# A minibinder for ribonuclease P protein component 2

A phenylalanine on a helix is the landmark of this site on ribonuclease P protein component 2 from a Candidatus Bathyarchaeota archaeon. Leucine, tyrosine and alanine side chains lie around it, with charged residues toward the edges. All structures and binding effects described here came from computer prediction, not from laboratory tests.

Target sequence: MRDKVRRRYFALKIDSNEKISQKEFMDAVWETILRLYGEYGASKMGLTLINYDADKGLAIIRATHTEIDKFRAAIAFITGMAAKPAAVRIITVSGTLKALHKKIGIKTH

Starting binder, 66 residues: QESYYMKLRGRLILKQAYKVLRKLKKENIEAAKKLMERYVKLFKELGYSEESVKKVEKILEKAVNQ

Predicted starting complex, target first:
């Protein structure tokens, strides 16, 4: 590998009238990505769930930086999770987790 | 009927899908056409009106063909 793989960290807000579990959220994300990009395309995205807070509806996902437009498109298609109406908003994107946390003001108590 | 949330998502979807297709067509026009069809198909399945789907399809066709 000649170059280091660059990553981007997405802070996401899940908007729903119902509490969405980590599994329900990730299932919806993967279902949409697989439908759009197939198994090979999905494998290239380098998606890793870094953190999930069901009470606040907050998620942090890491993706390979070359795939961010595909990721943005995929999550914009999500209108439901486990048959519950739900939306995903991108709060911000950063190159490091430290910078992401600073932008969103998360306390680590 | 299209809710306020659906309209906002439709615009976001269109923006991101357009960018993806513009980049992909430069590398592989046939792959771009296939992805465009998948975007449009999923857009239809989400329950957007026929008018909205036709607008989206026309714009995404421009991304691939222009």
């Amino acid at each position: 590998m000649r170059d280091k793989v660059r990553r981007r960290y997405f802070a996401l807000k899940i908007d729903s009238n119902e509490k969405i579990s980590q599994k329900e959220f990730m299932d919806a994300v993967w279902e949409t990505i697989l439908r759009l990009y197939g198994e090979y395309g999905a494998s290239k995205m380098g998606l890793t769930l870094i953190n999930y807070d069901a009470d606040k509806g907050l998620a942090i996902i890491r993706a390979t930086h070359t795939e961010i437009d595909k990721f943005r498109a995929a999550i914009a298609f999500i209108t439901g999770m486990a048959a519950k109406p739900a939306a995903v908003r991108i709060i911000t994107v950063s190159g490091t987790l430290k910078a992401l946390h600073k932008k969103i003001g998360i306390k680590t108590h | 009927q299209e809710s306020y949330y659906m309209k906002l998502r439709g615009r976001l979807i269109l923006k991101q899908a357009y960018k993806v297709l513009r980049k992909l067509k430069k590398e592989n026009i046939e792959a771009a056409k296939k992805l465009m069809e998948r975007y449009v198909k999923l857009f239809k399945e989400l329950g957007y009106s026929e008018e909205s789907v036709k607008k989206v399809e026309k714009i995404l066709e421009k991304a691939v063909n222009q």

The binder began with two helices against the target. On helix 1, R9 hydrogen-bonded to the backbone of target I78, I13 rested on target A76 and F77, and K23 paired with target D69. Helix 2 gathered Y39, L42, F43 and L46 around target F77. Each mutant was built on the current lead, initially this design, and compared with it.

## R9→F and K23→A

Predicted binding after R9→F and K23→A deteriorated sharply. The mutant could not be placed reliably on the target. Phenylalanine cannot donate arginine's hydrogen bond to the target I78 backbone, and alanine cannot form a salt bridge with target D69. Either loss may have contributed, and both substitutions were dropped.

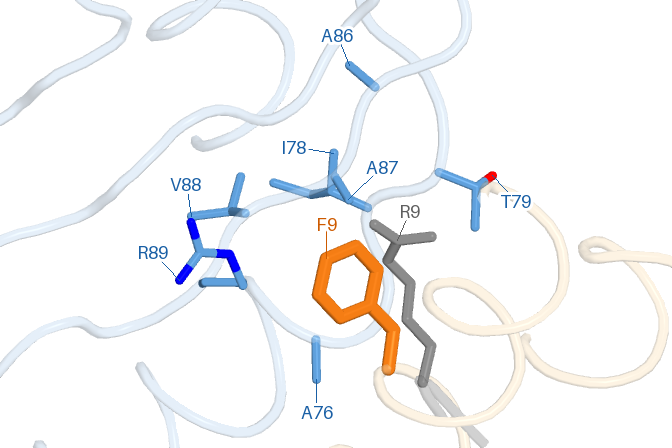
R9→F overlaid on the earlier pose near target A76, I78 and A87, with the old side chain gray, the new one orange and target residues blue. Throughout, dashed lines are the polar contacts of just the one model drawn; the text counts only contacts that most of the models share.

## R9→M, A17→S, K23→L and F43→H

Introducing R9→M, A17→S, K23→L and F43→H greatly decreased predicted affinity. No dependable complex emerged. The same polar contacts were given up, while more polar side chains were put beside target A73 and F77, at binder positions 17 and 43. The causes could not be separated, and the current lead stayed.

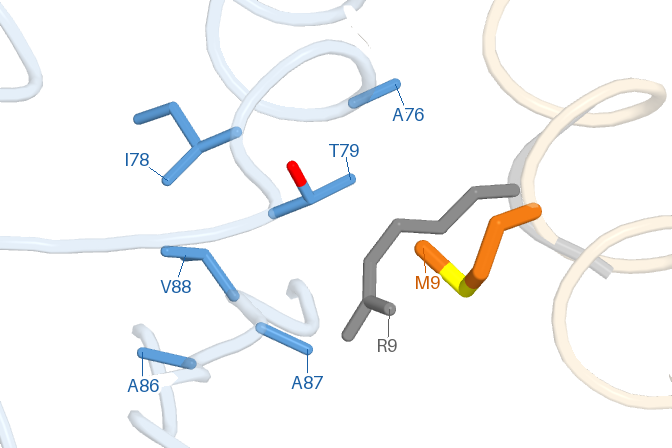
R9→M superimposed on the earlier pose, beside target A76, I78 and A87.

## F43→L

For the F43→L mutant, modelled binding improved greatly. Binder F43 had leaned on target F77, whereas leucine only grazed it, so added contact at this position was not the explanation. The smaller side chain may have let the helices settle more comfortably against the target. This mutant became the current lead.

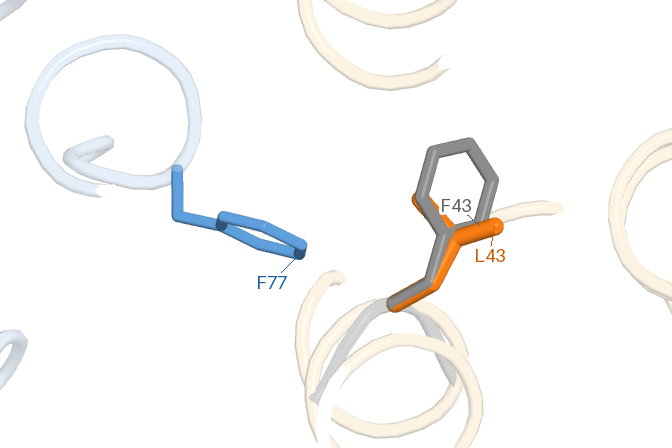
F43→L next to target F77.

## Q16→Y

With Q16→Y, predicted binding stayed about where it was. Binder Q16 had lain against target R72 and A73, and tyrosine kept those contacts while reaching target D69. The position apparently had room for a ring but gained little from it, so glutamine was retained.

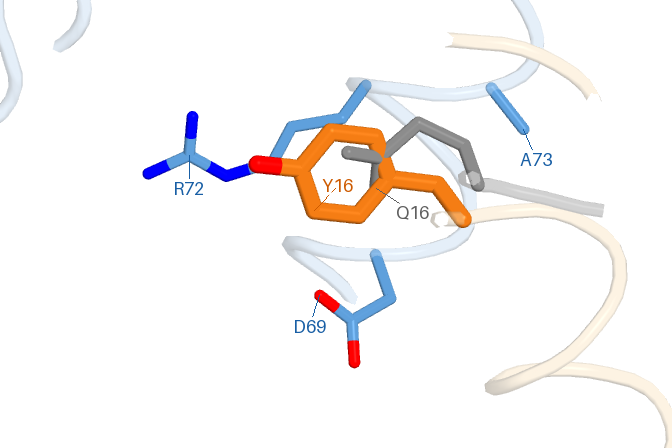
Q16→Y with target D69, R72 and A73.

## Y39→L and E45→R

Computed binding after Y39→L and E45→R fell steeply, and no trustworthy pose was found. Binder Y39 had nestled among target L36, Y37, A73 and F77 and hydrogen-bonded to target Y37, which leucine's side chain cannot do. Arginine at binder position 45 replaced a salt-bridge partner of target R35 with a like charge. Both were plausible liabilities, and neither was kept.

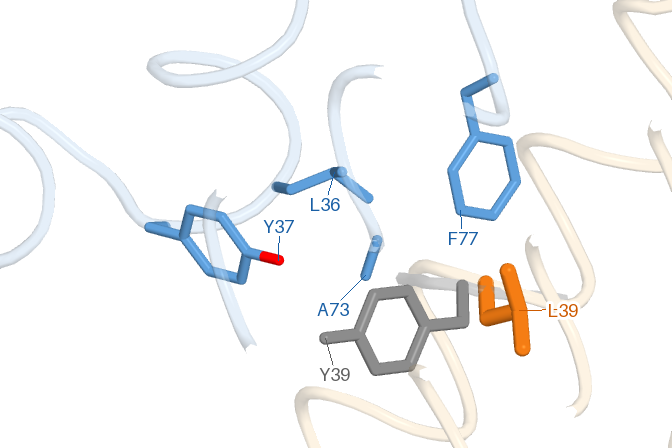
Y39→L laid over the earlier pose, among target L36, Y37, A73 and F77.

## Y39→Q

Introducing Y39→Q alone greatly reduced predicted affinity and left the binder's placement uncertain. Glutamine can form hydrogen bonds, but it lacks the broad ring that had lain against target L36, Y37 and F77. Polarity by itself therefore seemed insufficient in this largely hydrophobic spot, and the tyrosine stayed.

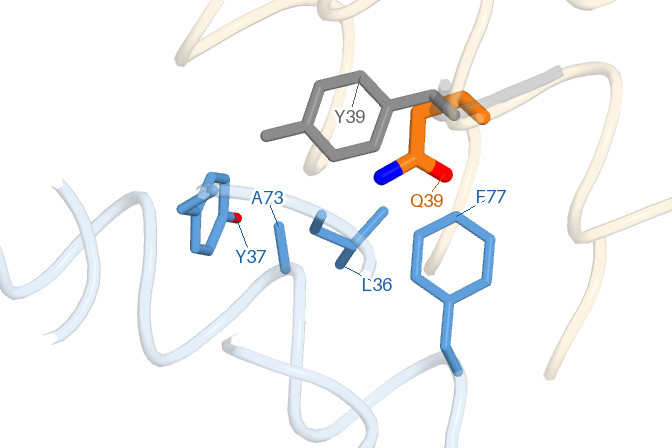
Y39→Q overlaid on the earlier pose, with target L36, Y37, A73 and F77.

## R9→K, L12→M, I13→M and R38→L

For the mutant with R9→K, L12→M, I13→M and R38→L, binding was predicted to be far weaker, with no credible pose. In the current lead, binder R9, L12 and I13 all touched target A76, and binder R38 hydrogen-bonded to the target L36 backbone. Flexible methionines may have fitted less snugly, and leucine could not supply that bond. The set was discarded without a single cause identified.

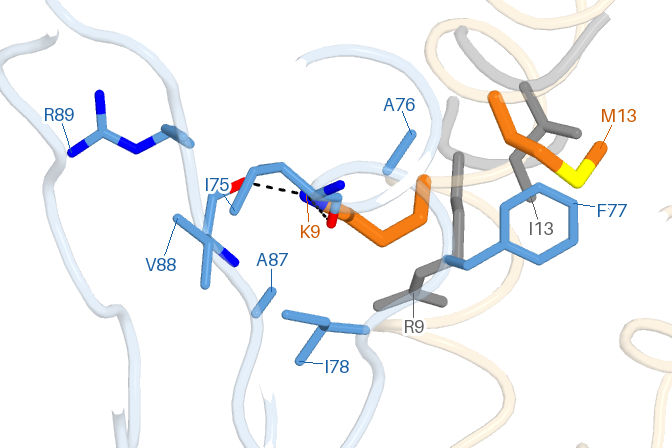
R9→K and I13→M near target A76, F77 and I78.

## M6→Q, R9→N, Q16→A and K23→S

With M6→Q, R9→N, Q16→A and K23→S, predicted binding went up. Binder R9 had merely rested on target A76 and T79, whereas the short amide of N9 hydrogen-bonded to the backbone of target A76 and I78. Binder Q6 reached target T79, A16 still touched target R72 and A73, and position 23 stayed clear of the interface.

The unchanged binder Y5 also engaged, bonding to the target D15 backbone and meeting target T79 and P85, although helix 2 lost some contact with target L36 and T79. Better anchoring of helix 1 was a likely explanation, but no single substitution could be credited. All four entered the current lead.

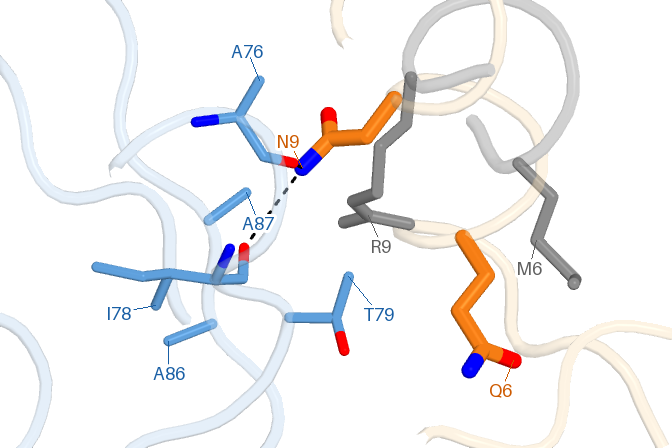
R9→N and M6→Q beside target A76, I78 and T79.

## N9→H, R38→L, Y39→E and L46→M

Modelled binding after N9→H, R38→L, Y39→E and L46→M deteriorated severely, and the complex could not be predicted with confidence. The set altered both binder residues that bonded to target backbone here, N9 and R38, along with L46 beside target F77. It also put a charge in place of the binder's Y39 ring, which might have been enough given the glutamine result. None was carried forward.

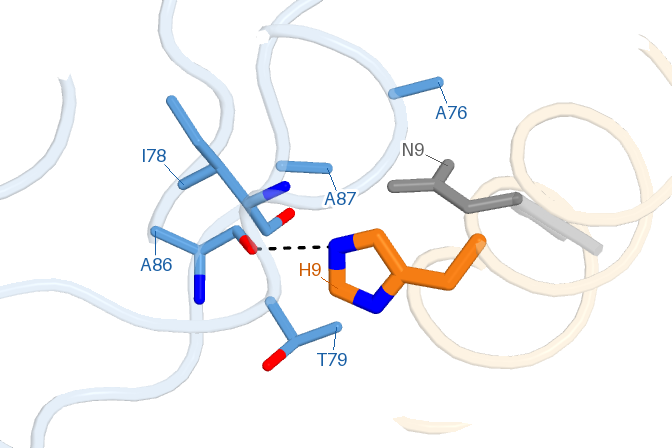
N9→H near target A76, I78 and T79.

## L43→F

Introducing L43→F, a return to the starting residue, greatly decreased predicted affinity. Both side chains touched target F77, but with phenylalanine the distant binder Y5 lost its bond to the target D15 backbone and its contact with target T79. This suggested that extra bulk here shifted how the whole binder sat. Leucine was retained.

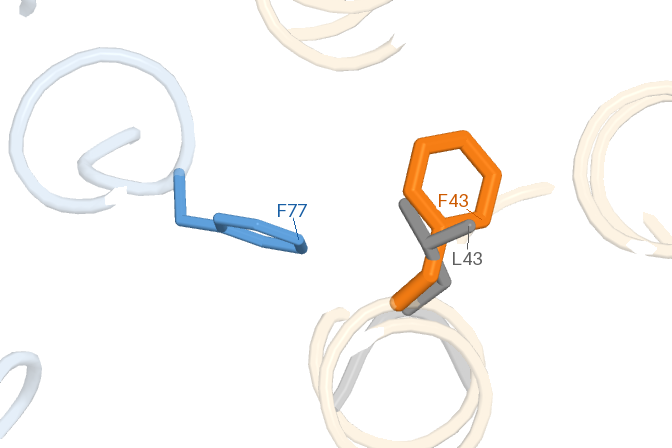
L43→F beside target F77.

## A31→E and L42→F

For the mutant with A31→E and L42→F, predicted binding improved. Binder L42 had touched target L36 and F77, and the larger ring extended to target T32 and R35. Position 31 made no lasting target contact in either form. On helix 1, Y5 gained a hydrogen bond to the target D15 side chain and N9 gained one to target R89, while A16 drew away from target R72. The pair joined the current lead, with their separate contributions unresolved.

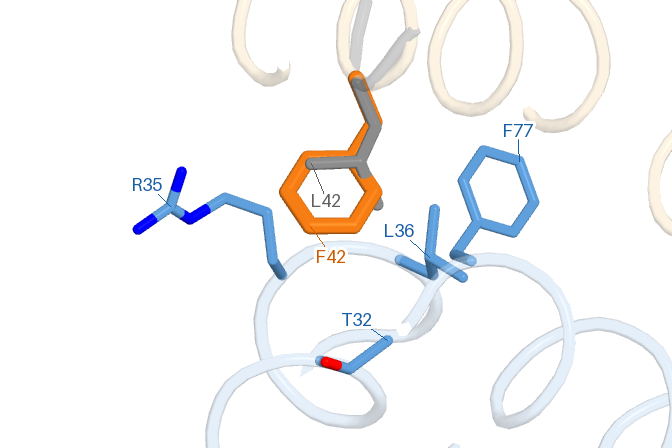
L42→F with target T32, R35, L36 and F77.

## N9→E, L12→F, V20→T and Y48→S

With N9→E, L12→F, V20→T and Y48→S, computed binding dropped a long way. Binder E9 only brushed target A76 and V88, losing asparagine's hydrogen bonds; a carboxylate cannot donate to backbone carbonyls. Binder F12 and S48 made no stable target contact, and Y5 let go of target D15. A new bond from binder T20 to the target K70 backbone evidently did not compensate, and the mutant was set aside.

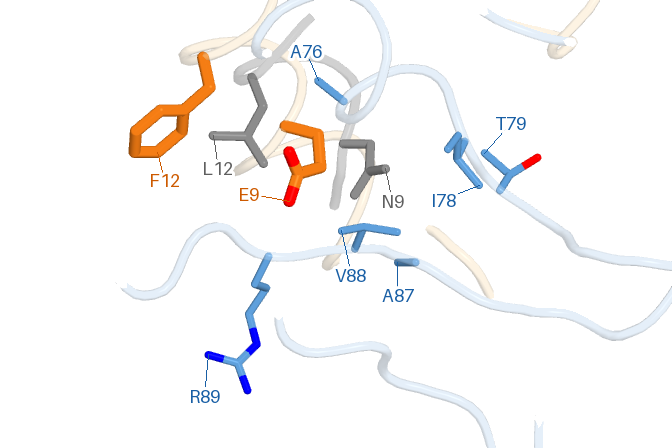
N9→E and L12→F near target A76, I78, V88 and R89.

## L12→E and L35→Y

Predicted binding after L12→E and L35→Y deteriorated. Locally, contact grew: binder E12 sat closer against target A76, and binder Y35 added target K70 to the existing contact with target Y37. However, binder Y5 lost its bond to the target D15 side chain, and binder Q6 and N9 left target T79. That loosening may have outweighed the gains, and the current lead was unchanged.

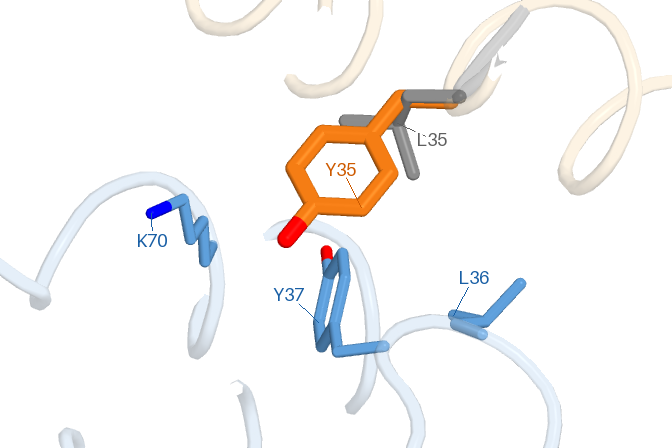
L35→Y alongside target L36, Y37 and K70.

## E27→V and L43→F

Introducing E27→V and L43→F sharply lowered predicted affinity, leaving no reliable pose. Binder E27 had no regular partner on the target, while L43 lay against target F77. Phenylalanine at position 43 had already been costly alone, so it was the likelier cause, though an effect of valine could not be excluded. Both were rejected.

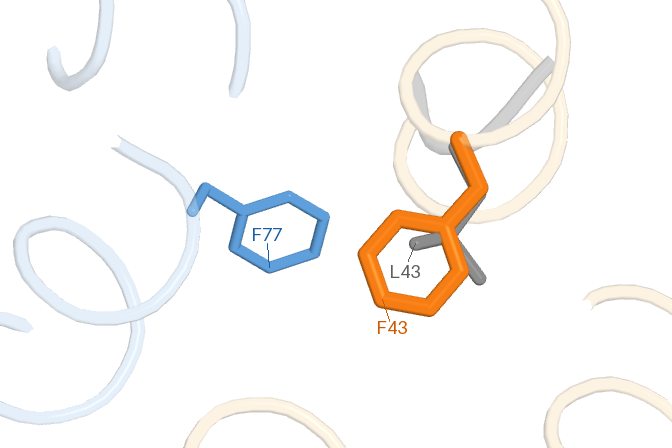
L43→F superimposed on the earlier pose, next to target F77.

## Y5→S

For the Y5→S mutant, modelled binding was far poorer. Binder Y5 had hydrogen-bonded to both the backbone and side chain of target D15, with its ring spread over target T79, P85, A86 and A87. Serine held none of these contacts. Binder Q6 and N9 also lost target T79, and N9 lost its bond to target R89. A hydroxyl without the ring's reach seemed unable to secure this end of helix 1, so tyrosine stayed.

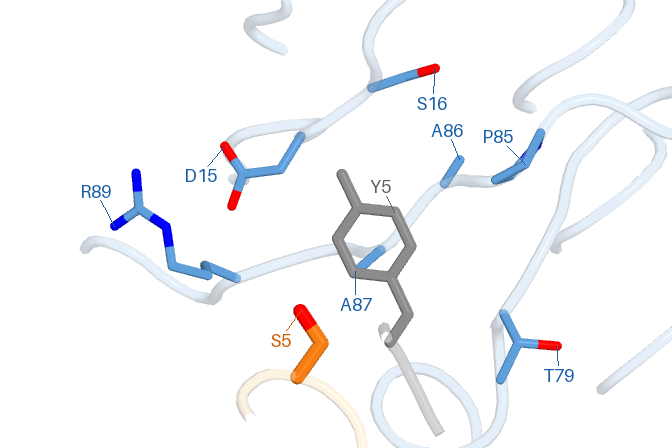
Y5→S with target D15, T79, P85, A86 and A87.

## Q6→L and N9→M

With Q6→L and N9→M, predicted binding went down substantially. Binder L6 lost touch with target T79, and M9 rested on target A76 without asparagine's bonds to the target backbone or R89. Binder Y5 also lost part of its hold on target D15, P85 and A86. Hydrophobic side chains appeared to be poor replacements for this pair of amides, and they were not adopted.

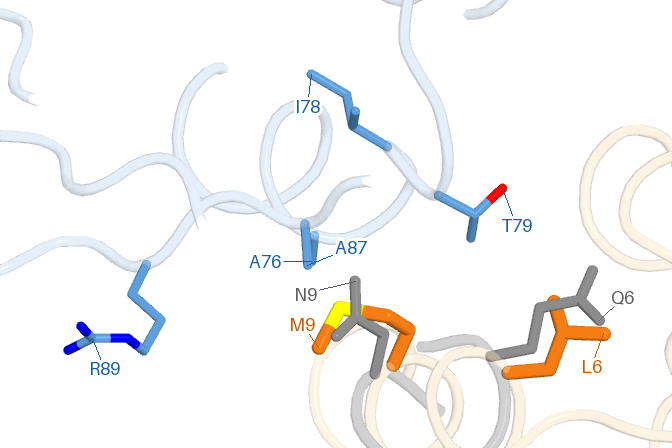
N9→M and Q6→L near target A76, I78, T79 and R89.

## Y5→F and Y39→F

Computed binding after Y5→F and Y39→F declined. Both rings stayed largely in place, binder F5 against target D15 and P85 to A87, and binder F39 against target L36, Y37 and F77. Their hydrogen bonds to target D15 and Y37 disappeared, as did the bond from binder N9 to target R89. At least one hydroxyl therefore seemed useful, and both tyrosines were kept.

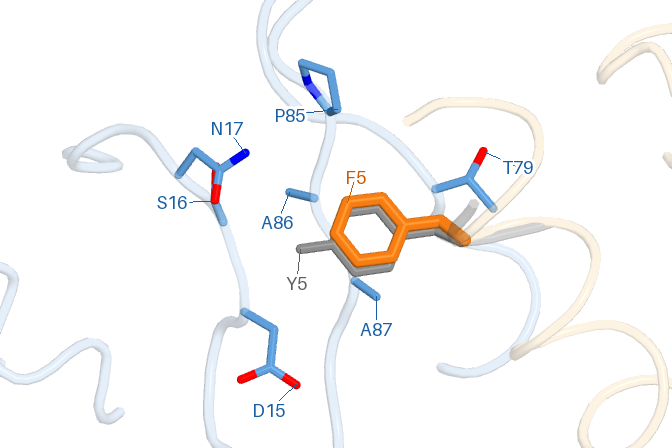
Y5→F beside target D15, P85, A86 and A87.

## Y5→S, N9→M, F42→M and Y48→M

Introducing Y5→S, N9→M, F42→M and Y48→M greatly decreased predicted affinity. Binder S5 again lost the tyrosine's contacts, and M9 touched target T79 without hydrogen bonding. Binder M42 kept target R35, L36 and F77 but not T32, while M48 lost a marginal contact with target T79. Y5→S had caused a large decline alone, so little could be concluded about the others. The current lead remained.

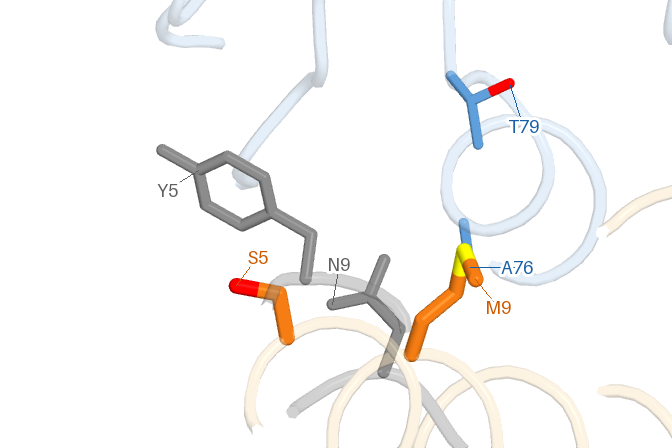
Y5→S and N9→M near target A76 and T79, with the previous binder overlaid on the new pose.

## F42→A

For the F42→A mutant, predicted binding persisted roughly unchanged. Alanine still touched target R35 and F77 but no longer reached target T32 or L36. The ring's wider contacts thus appeared dispensable, which cautioned against crediting them for the earlier gain from A31→E and L42→F. With no clear advantage to alanine, phenylalanine was retained.

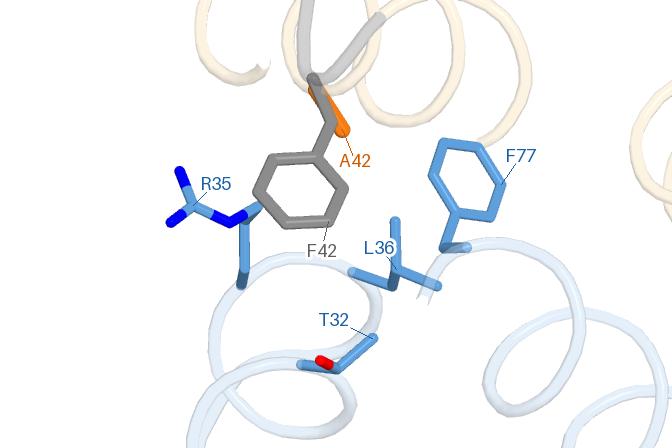
F42→A with target T32, R35, L36 and F77.

## The resulting design

The best design overall carried M6→Q, R9→N, Q16→A, K23→S, A31→E, L42→F and F43→L. It was predicted to bind far better than the start, with a confidently modelled interface.

Final sequence: QESYYQKLNGRLILKAAYKVLRSLKKENIEEAKKLMERYVKFLKELGYSEESVKKVEKILEKAVNQ

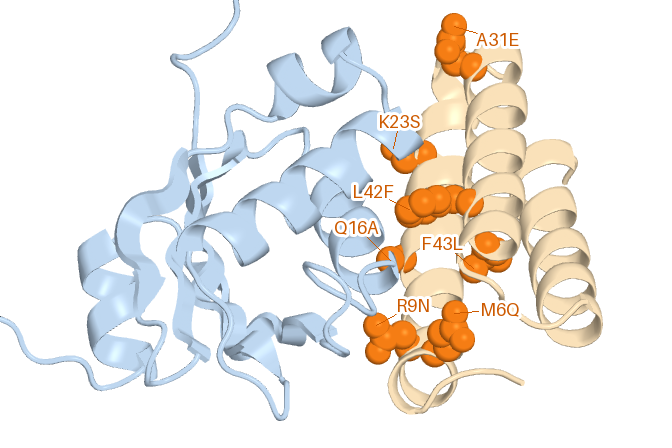
The final complex, with the target pale blue, the binder pale orange and side chains that differ from the start shown as orange spheres.

## What the predictions favor at this site

The predictions favored tyrosine at two binder positions: Y5 by target D15 and P85 to A87, and Y39 among target L36, Y37 and F77. Each combined a broad ring with hydrogen bonding. They also favored leucine over phenylalanine at binder position 43, beside target F77. Single substitutions supported all three choices.

The small amide of binder N9 suited the backbone of target A76 and I78 and reached target R89, with binder Q6 against target T79, although neither was tested alone. Binder I13 and L46 supplied hydrophobic contact with target F77. At the edges, binder K19 and E45 formed salt bridges with target D69 and R35, and binder R38 bonded to the target L36 backbone; their individual worth remained unknown. Positions 16 and 42 tolerated very different sizes.

The changes to avoid, according to these predictions, were losing the ring at binder position 5 or 39, removing both tyrosine hydroxyls, restoring phenylalanine at 43 and, less certainly, replacing N9 with a hydrophobic or acidic residue. Extra local contact was an unreliable guide, so each substitution was best judged by whether the rest of the interface held.